# Substitutions in a minibinder against thiopurine S-methyltransferase

The target was thiopurine S-methyltransferase from *Halomonas pellis*, possibly a single domain of the protein. The site spanned several β-strands with their neighbouring helices and loops, and presented backbone groups, nonpolar side chains and scattered charges. The 73-residue binder approached it with two strands and three helices. All structures and binding effects described here were computed, not measured.

Target sequence: MTKKFRPSTSRNLTVFQGDIFSLTTADLDPVDLVYDRAALVALPFAMRPAYAEQILALTDGAPQLLIAFEYDSAEKDGPPFPVPPREIERHYAERYAITELSRKDVLQDSLNFREAGVSRFVEVAWRLVPKRSA

Starting binder sequence: MARRRRPRLIVALMTGDPEFVARLERLVAEDAPPGEALDVINEHYGYLSREEAYRLLREVGWRPDTPLEVSVN

Predicted starting complex, target first:
């Protein structure tokens, strides 16, 4: 038994602490927008497909702002892990039109990545917009 | 006059930092505006300025008083 779900709620803020794979749509009001910041990139490669399916199920494919990183995994382990555009497309291109909103080398802002000897550490913001049926 | 359901934003994040989670739960206890929680989240993960994060969020339909649901794994 792995359910560790303890919501804290106020008028305009709810915090769910626990396993996101244990949430269901019954636990949430309808979701209109997703901000994926430090979730997809926090997961090992093997877990990301199931995570993407979980987010789609929880949100009914609501529009997303998705923050991802690009860097050479031979230079540093994650997390955060690199998740390149081709992988984002594998997770989401059936449901979403995917566009890049920003791309910025953030190496100078990350002492941890600089000390590891990483040569380039890029943060990319992706807009995921639901595709129309028909 | 139209009645509108406020759009709801879910923030998905993962952390091993119990102090960060405690900050978010304190904001719940204080009935803080959702923008304060977003500011805490954006500050914690560090690479977007507040202005950049808000600009990007508006690109997907976010508005400053949007109620917030945070999933912390």
């Amino acid at each position: 038994m792995t359910k560790k779900f303890r919501p804290s709620t106020s008028r305009n803020l709810t915090v769910f602490q626990g396993d996101i794979f244990s949430l269901t749509t019954a636990d949430l009001d309808p979701v209109d927008l997703v901000y994926d910041r430090a979730a997809l990139v926090a997961l090992p490669f093997a877990m990301r497909p199931a995570y993407a399916e979980q987010i789609l199920a929880l949100t009914d494919g609501a529009p997303q702002l998705l923050i991802a990183f690009e860097y050479d995994s031979a230079e540093k382990d994650g997390p955060p892990f690199p998740v390149p555009p081709r992988e984002i497309e594998r997770h989401y291109a059936e449901r979403y039109a995917i566009t890049e909103l920003s791309r910025k080398d953030v190496l100078q802002d990350s002492l941890n990545f600089r000390e590891a000897g990483v040569s380039r550490f890029v943060e990319v913001a992706w807009r995921l917009v639901p595709k129309r049926s028909a | 006059m139209a009645r509108r359901r406020r759009p709801r934003l879910i923030v998905a994040l993962m952390t091993g930092d119990p102090e960060f989670v405690a900050r978010l739960e304190r904001l719940v206890a204080e009935d803080a505006p959702p923008g304060e929680a977003l500011d805490v989240i954006n500050e914690h993960y560090g690479y977007l300025s507040r202005e950049e994060a808000y600009r990007l969020l508006r690109e997907v339909g976010w508005r400053p008083d949007t109620p917030l649901e945070v999933s912390v794994n």

Each step altered the working design, the best binder up to that point, and was compared with it. Substitutions always refer to the binder.

## 1. L38F

Upon L38F, the complex was predicted to form less readily, and the substitution was discarded. L38, in helix 2, packed against target Y35. Phenylalanine kept that contact but found no new partner, while binder Y45 lost its packing with target R37. The rigid ring may have fitted less well than leucine.

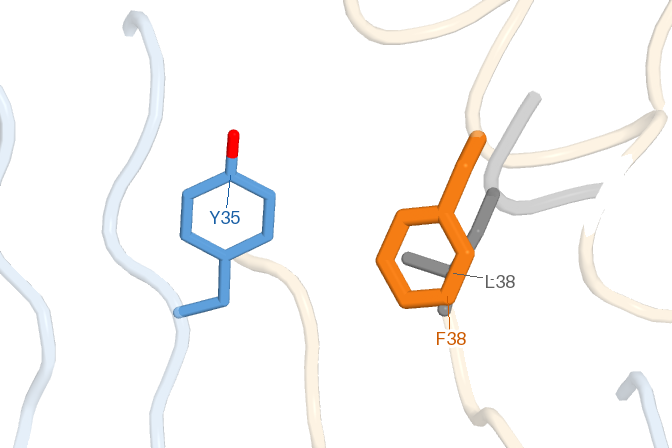
L38F beside target Y35, with the old side chain in gray, the new one in orange and target residues in blue. These views use one predicted model apiece and draw its polar contacts as dashes; the text follows the consensus of the predictions, so the two can differ.

## 2. L9V and I10Y

The L9V/I10Y variant was judged about equivalent in predicted binding and was not adopted. In strand 1, the shorter V9 kept target L33 but no longer reached target V34 or Y35. Y10 exchanged target V34 for L28 and preserved its backbone hydrogen bonds. A loss at one position may have offset a gain at the other.

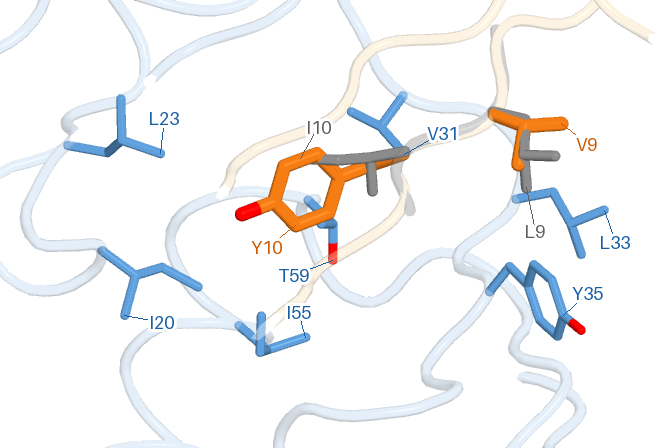
L9V and I10Y among target I20, L23, V31, L33 and Y35.

## 3. L48F and V60D

The binder bearing L48F and V60D was expected to hold the target less well, so both were dropped. Loop residue F48 left target R37 and gained I67 and A125. In helix 3, D60 formed a salt bridge with target R127 but gave up valine's packing against Q64 and L65. Placing a carboxylate beside target L33 may have been costly, although the two effects were not separated.

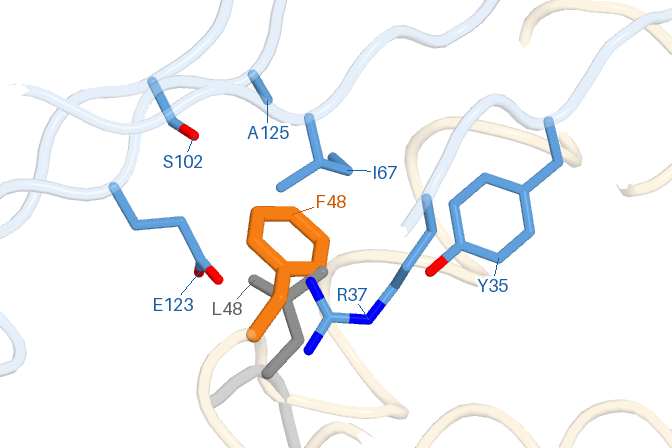
L48F near target R37, I67, E123 and A125.

## 4. L24R

L24R was classed as strongly affinity-lowering in the prediction and was rejected. L24, in helix 1, had only grazed target L13 and V15. Arginine packed against target V15 and hydrogen-bonded to Q17, but contacts from binder R6, V28 and Y45 were lost. Leucine may have helped seat the helix in a way that a charged side chain could not.

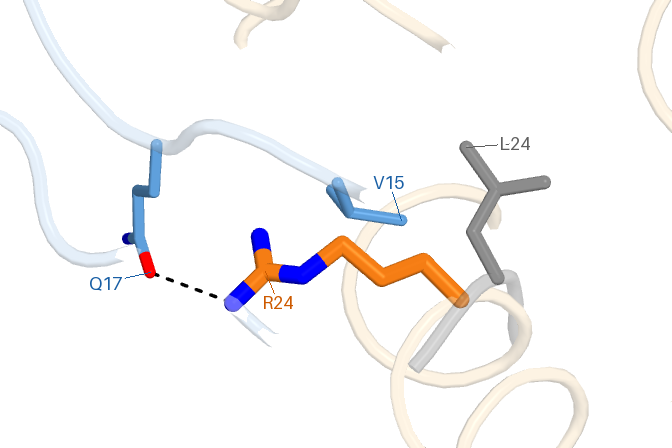
L24R beside target V15 and Q17.

## 5. V28L and L56I

Given V28L and L56I, predicted binding dropped sharply, and neither was kept. V28, in helix 1, had nestled against target S8, T9, S10, L13 and V15. The longer leucine retained only L13 and V15, suggesting a poorer fit against the loop. In helix 3, I56 lost target L101. Either change could have contributed.

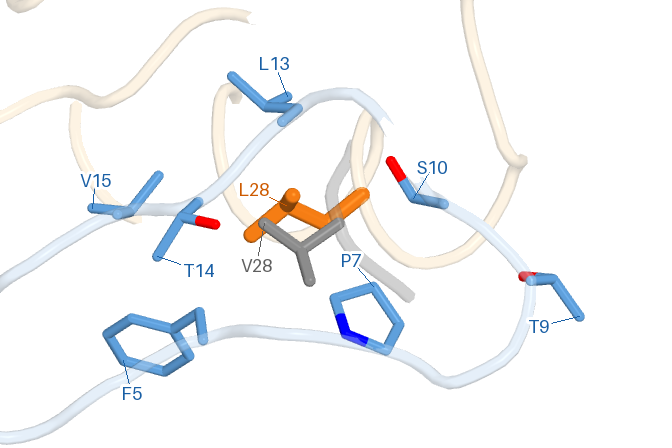
V28L near target T9, S10, L13 and V15.

## 6. D31N

According to the model, D31N probably left affinity about unchanged, and aspartate was retained. This loop residue traded a salt bridge with target R11 for a hydrogen bond to the R11 backbone. A neutral polar group apparently served as well as the charge.

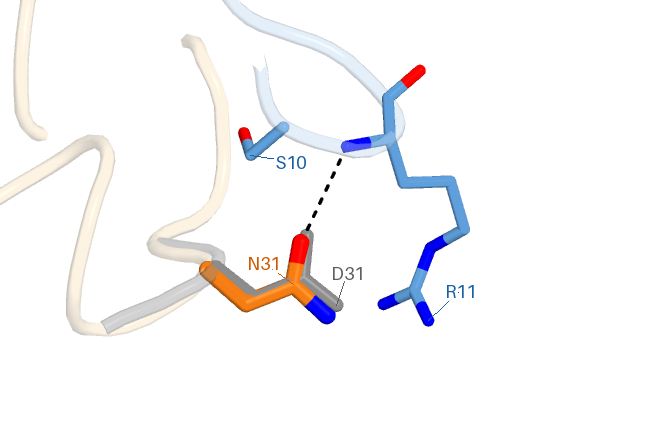
D31N beside target S10 and R11.

## 7. L57P

Upon L57P, the modelled complex formed less readily, so leucine stayed. L57 had packed against target Y35 and L65, whereas proline touched L33 instead. Proline also lacks the amide hydrogen used in helical hydrogen bonding, so it may have distorted helix 3 as well as removing useful packing.

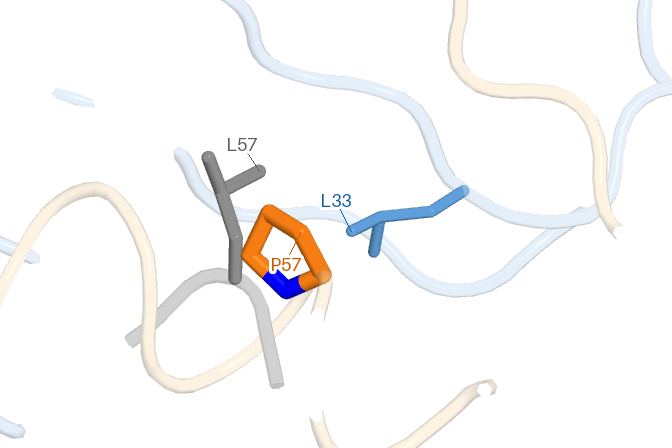
L57P near target L33, with the old binder superimposed on the new pose.

## 8. E25D, L48I and L56F

The E25D/L48I/L56F variant was judged worse in predicted binding and was set aside. Residue 25, in helix 1, made only marginal contact in either form. I48 traded target R37 and E123 for I67, and F56 kept target L65 and L101 but lost A125. The reshaped nonpolar side chains may have fitted less closely, though no single cause was isolated.

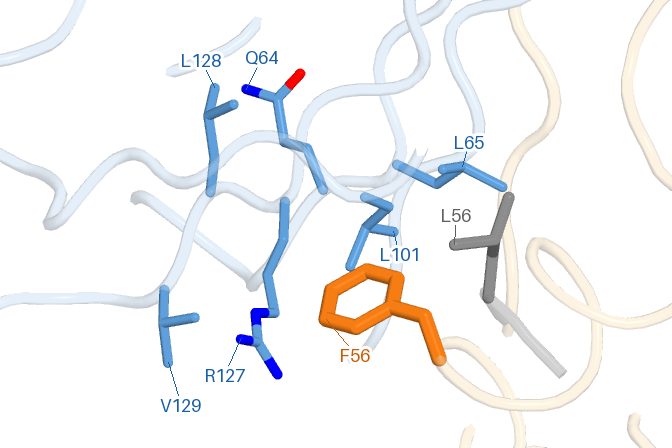
L56F near target Q64, L65, L101 and R127, with the old binder superimposed on the new pose.

## 9. Y47R and V72L

The binder bearing Y47R and V72L was predicted to hold the target better and became the working design. Loop residue R47 lost tyrosine's contacts with target D109, S110 and F121, but kept packing against F69 and V106 and formed a salt bridge with E123. It also lay near the like charge of target R37. In strand 2, L72 added packing against target V15 and Q17 while preserving its backbone pairing. The salt bridge, the longer leucine or both may have helped.

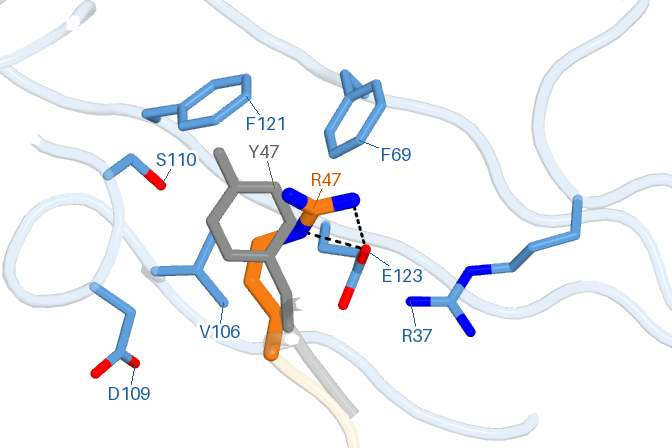
Y47R among target R37, F69, V106, D109 and E123.

## 10. A53L and V70I

The A53L/V70I variant was classed as affinity-preserving in the prediction and was not taken forward. In helix 3, L53 reached target Y35, where alanine had made no stable contact. In strand 2, I70 reproduced valine's interactions. Binder N42 lost its hydrogen bonds to target Y35 and R37, perhaps cancelling the added packing.

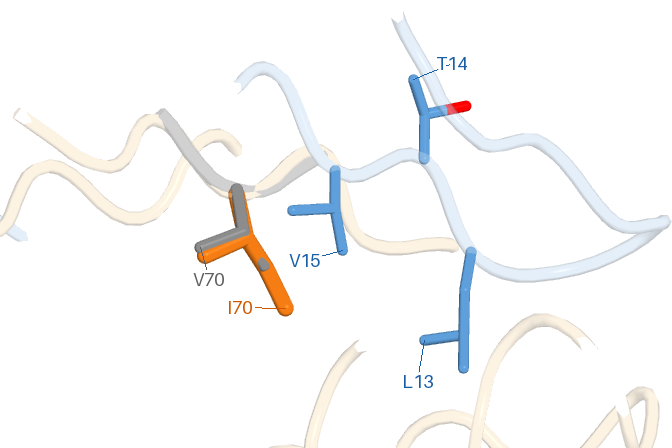
V70I beside target L13, T14 and V15.

## 11. R8H, I10F and A12P

Given R8H, I10F and A12P, predicted binding rose, and all three entered the working design. Each lay in strand 1. H8 replaced a salt bridge to target D29 with a hydrogen bond. F10 kept its backbone pairing and extended into a hydrophobic pocket of target I20, L23, L28, V31 and L58. P12 gave up backbone hydrogen bonds to target Y35 and R37 but packed against A39 and I55. Broader nonpolar packing plausibly outweighed the lost bonds, although credit could not be assigned to any one substitution.

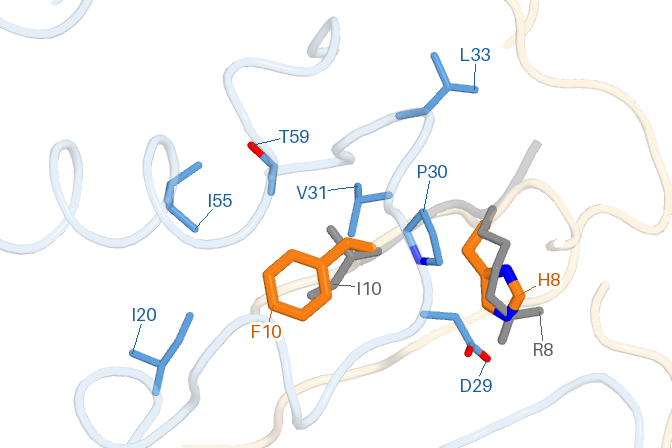
I10F and R8H near target I20, D29, V31, L33 and I55.

## 12. P33L

In the model, P33L probably had little effect on affinity, and proline was retained. Neither side chain at this loop position made lasting contact with the target, which was consistent with the outcome.

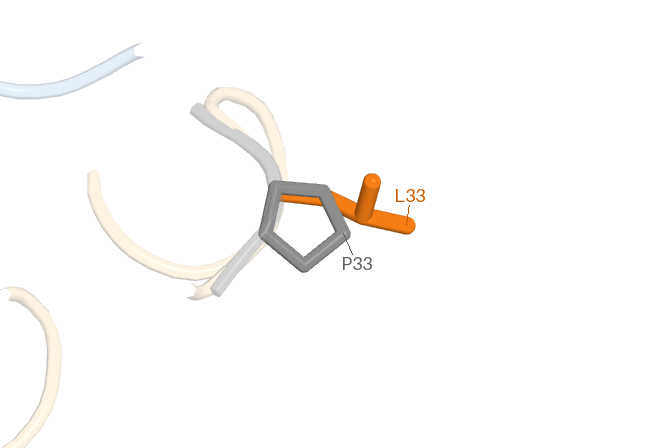
P33L, with no target residue close enough to be drawn.

## 13. L38Y, Y45F and V60A

Upon L38Y, Y45F and V60A, the complex was predicted to form less readily, and all were discarded. In helix 2, Y38 lost contact with target Y35, while F45 preserved tyrosine's interactions. A60 retained target L33 but no longer reached Q64, L65 or R127. The losses at positions 38 and 60 were the likelier causes, in line with steps 1 and 3.

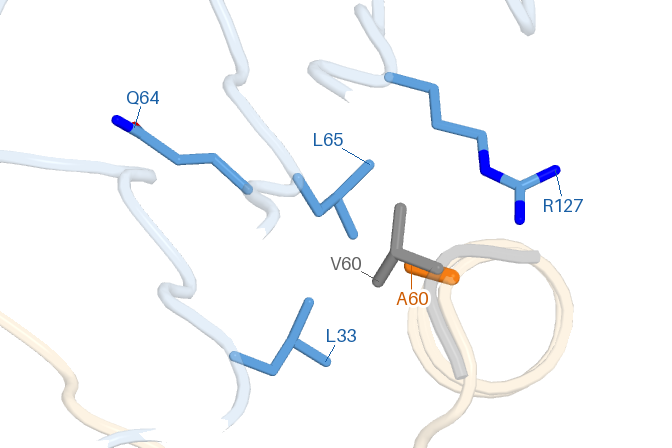
V60A near target L33, Q64, L65 and R127.

## 14. F10H and L68A

The F10H/L68A variant was judged far worse in predicted binding and was rejected. The more polar H10 left most of the hydrophobic pocket and lay against target T14, F16 and V31. In strand 2, A68 lost both its packing against target L13 and its backbone hydrogen bonds to N12 and T14. Both binder strands were thus disturbed, which probably explained the size of the decline.

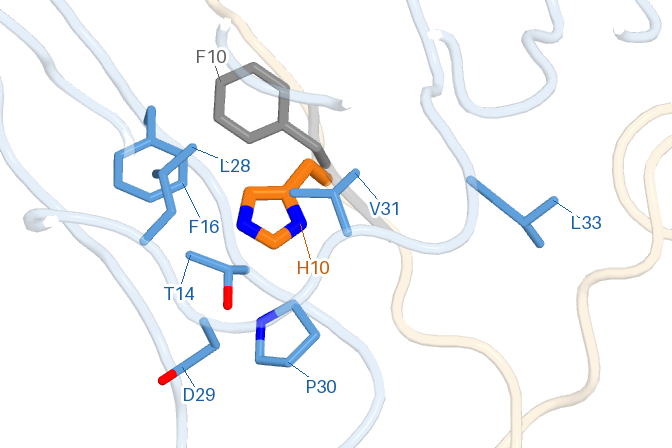
F10H near target T14, F16, L28 and V31.

## 15. L48K and L56I

The binder bearing L48K and L56I was expected to hold the target less well and was not kept. Residue 48 made little contact before or after, with lysine merely brushing target D109. I56 again lost target L101, and binder F10 lost target L23 and L58. Isoleucine branches close to the backbone and may have suited this helical position less than leucine, but the lysine could also have contributed.

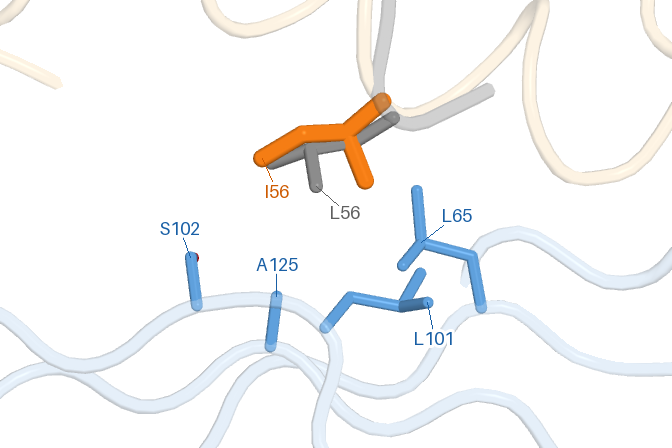
L56I near target L65, L101 and A125.

## 16. L13Y and L24K

The L13Y/L24K variant was classed as strongly affinity-lowering in the prediction and was discarded. In strand 1, Y13 gained packing against target A38. K24, like arginine in step 4, packed against target V15 and hydrogen-bonded to Q17, while its helix neighbours E25 and V28 lost contacts. The parallel suggested that a long, positive side chain suited position 24 poorly, without excluding a cost from Y13.

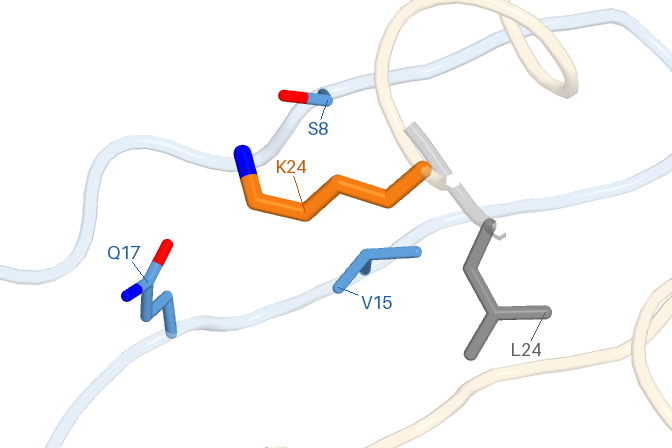
L24K near target S8, V15 and Q17.

## 17. E69I

Given E69I, predicted binding rose, and the variant became the working design. E69, in strand 2, had packed against target L28 and D29 and hydrogen-bonded to the D29 backbone, but this brought two negative charges together. Isoleucine removed that pairing and packed against target F16. Relief of repulsion and a strand-favouring nonpolar side chain probably both helped, even though binder F10 lost target L23 and L28.

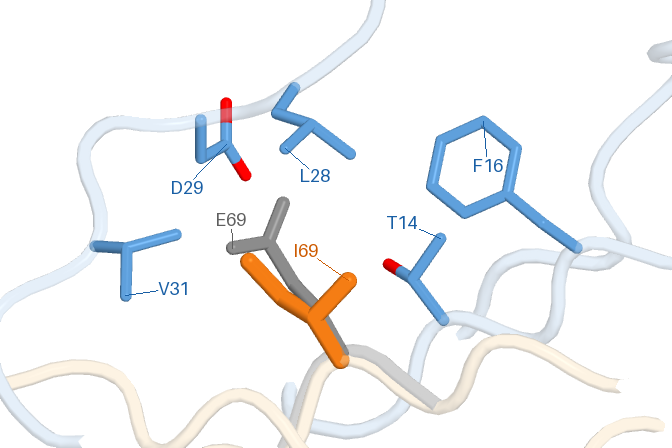
E69I near target F16, L28, D29 and V31.

## 18. D31N, L56V and N73R

According to the model, D31N, L56V and N73R together probably lowered affinity greatly, and none was adopted. N31 lost the salt bridge with target R11, and the shorter V56 lost target A125. At the end of strand 2, R73 lost asparagine's hydrogen bond to the backbone of target I20. Because D31N alone had been tolerated in step 6, the other two were the likelier causes.

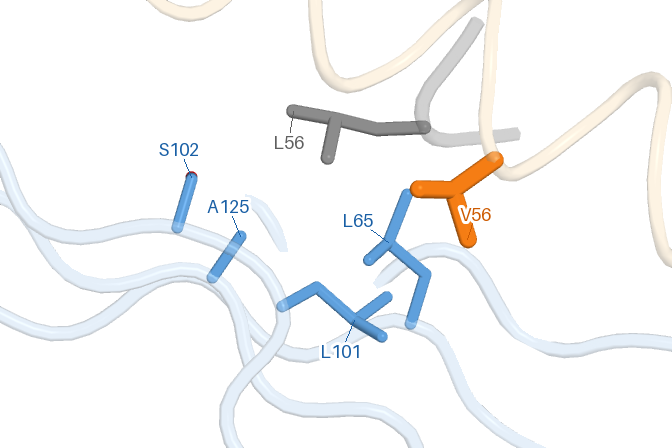
L56V near target L65, L101 and A125.

## 19. V11F and V28M

Upon V11F and V28M, the modelled complex formed less readily, and both were dropped. In strand 1, F11 packed against target Y35 as valine had. M28 gained a backbone hydrogen bond to target R11 but, like leucine in step 5, lost S8, T9 and S10. This again suggested a preference for a compact residue, although F11 was not tested alone.

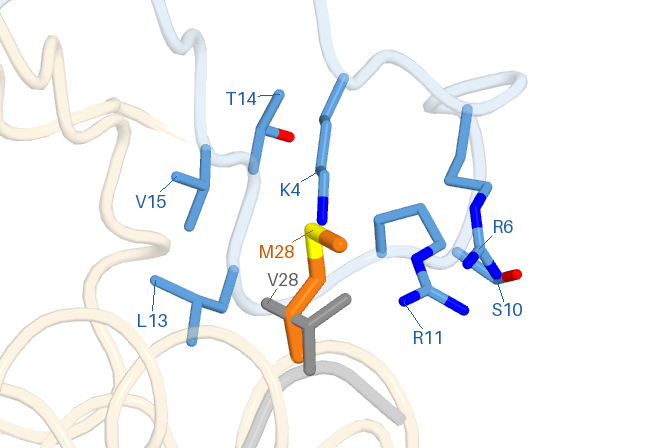
V28M near target S10, R11, L13 and V15.

## The final design

The best design came from step 17 and carried R8H, I10F, A12P, Y47R, E69I and V72L. It was predicted to bind far better than the starting binder, with a confidently modelled interface.

Final binder sequence: MARRRRPHLFVPLMTGDPEFVARLERLVAEDAPPGEALDVINEHYGRLSREEAYRLLREVGWRPDTPLIVSLN

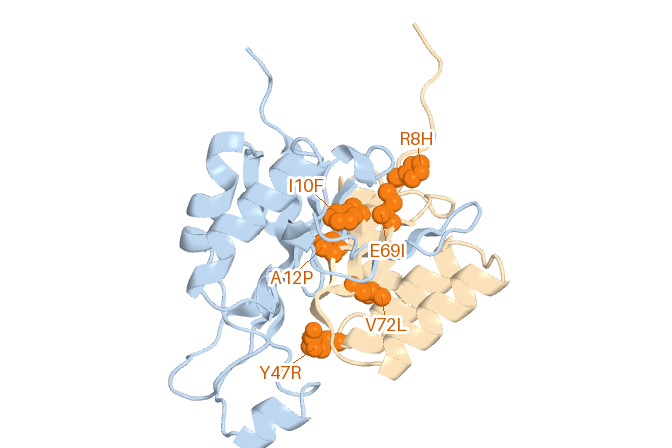
The final complex, with the target in pale blue, the binder in pale orange and side chains that differ from the start as orange spheres.

## What the target favoured

The predictions favoured two backbone-paired binder strands, one along target D32 to Y35 and the other along target N12 to G18. Nonpolar side chains accompanied this pairing: F10 against target I20, V31 and L58, P12 against A39 and I55, L68 against L13, I69 against F16, and L72 against V15 and Q17. Among the improvements, only E69I was isolated, and it argued against a negative charge near target D29.

Elsewhere, the predictions favoured aliphatic residues of the original size: L24 and V28 in helix 1, L38 against target Y35, and L56, L57 and V60 around target L65. Polar groups suited positions with a specific partner, such as R47 with target E123 and N73 with the I20 backbone. Position 31 accepted aspartate or asparagine.

On these predictions, the clearest things to avoid were a positive charge at position 24, a ring at 38 and proline at 57. Longer side chains at 28, histidine at 10 and the replacements tried at 48, 56 and 60 also fared poorly, though only in combinations.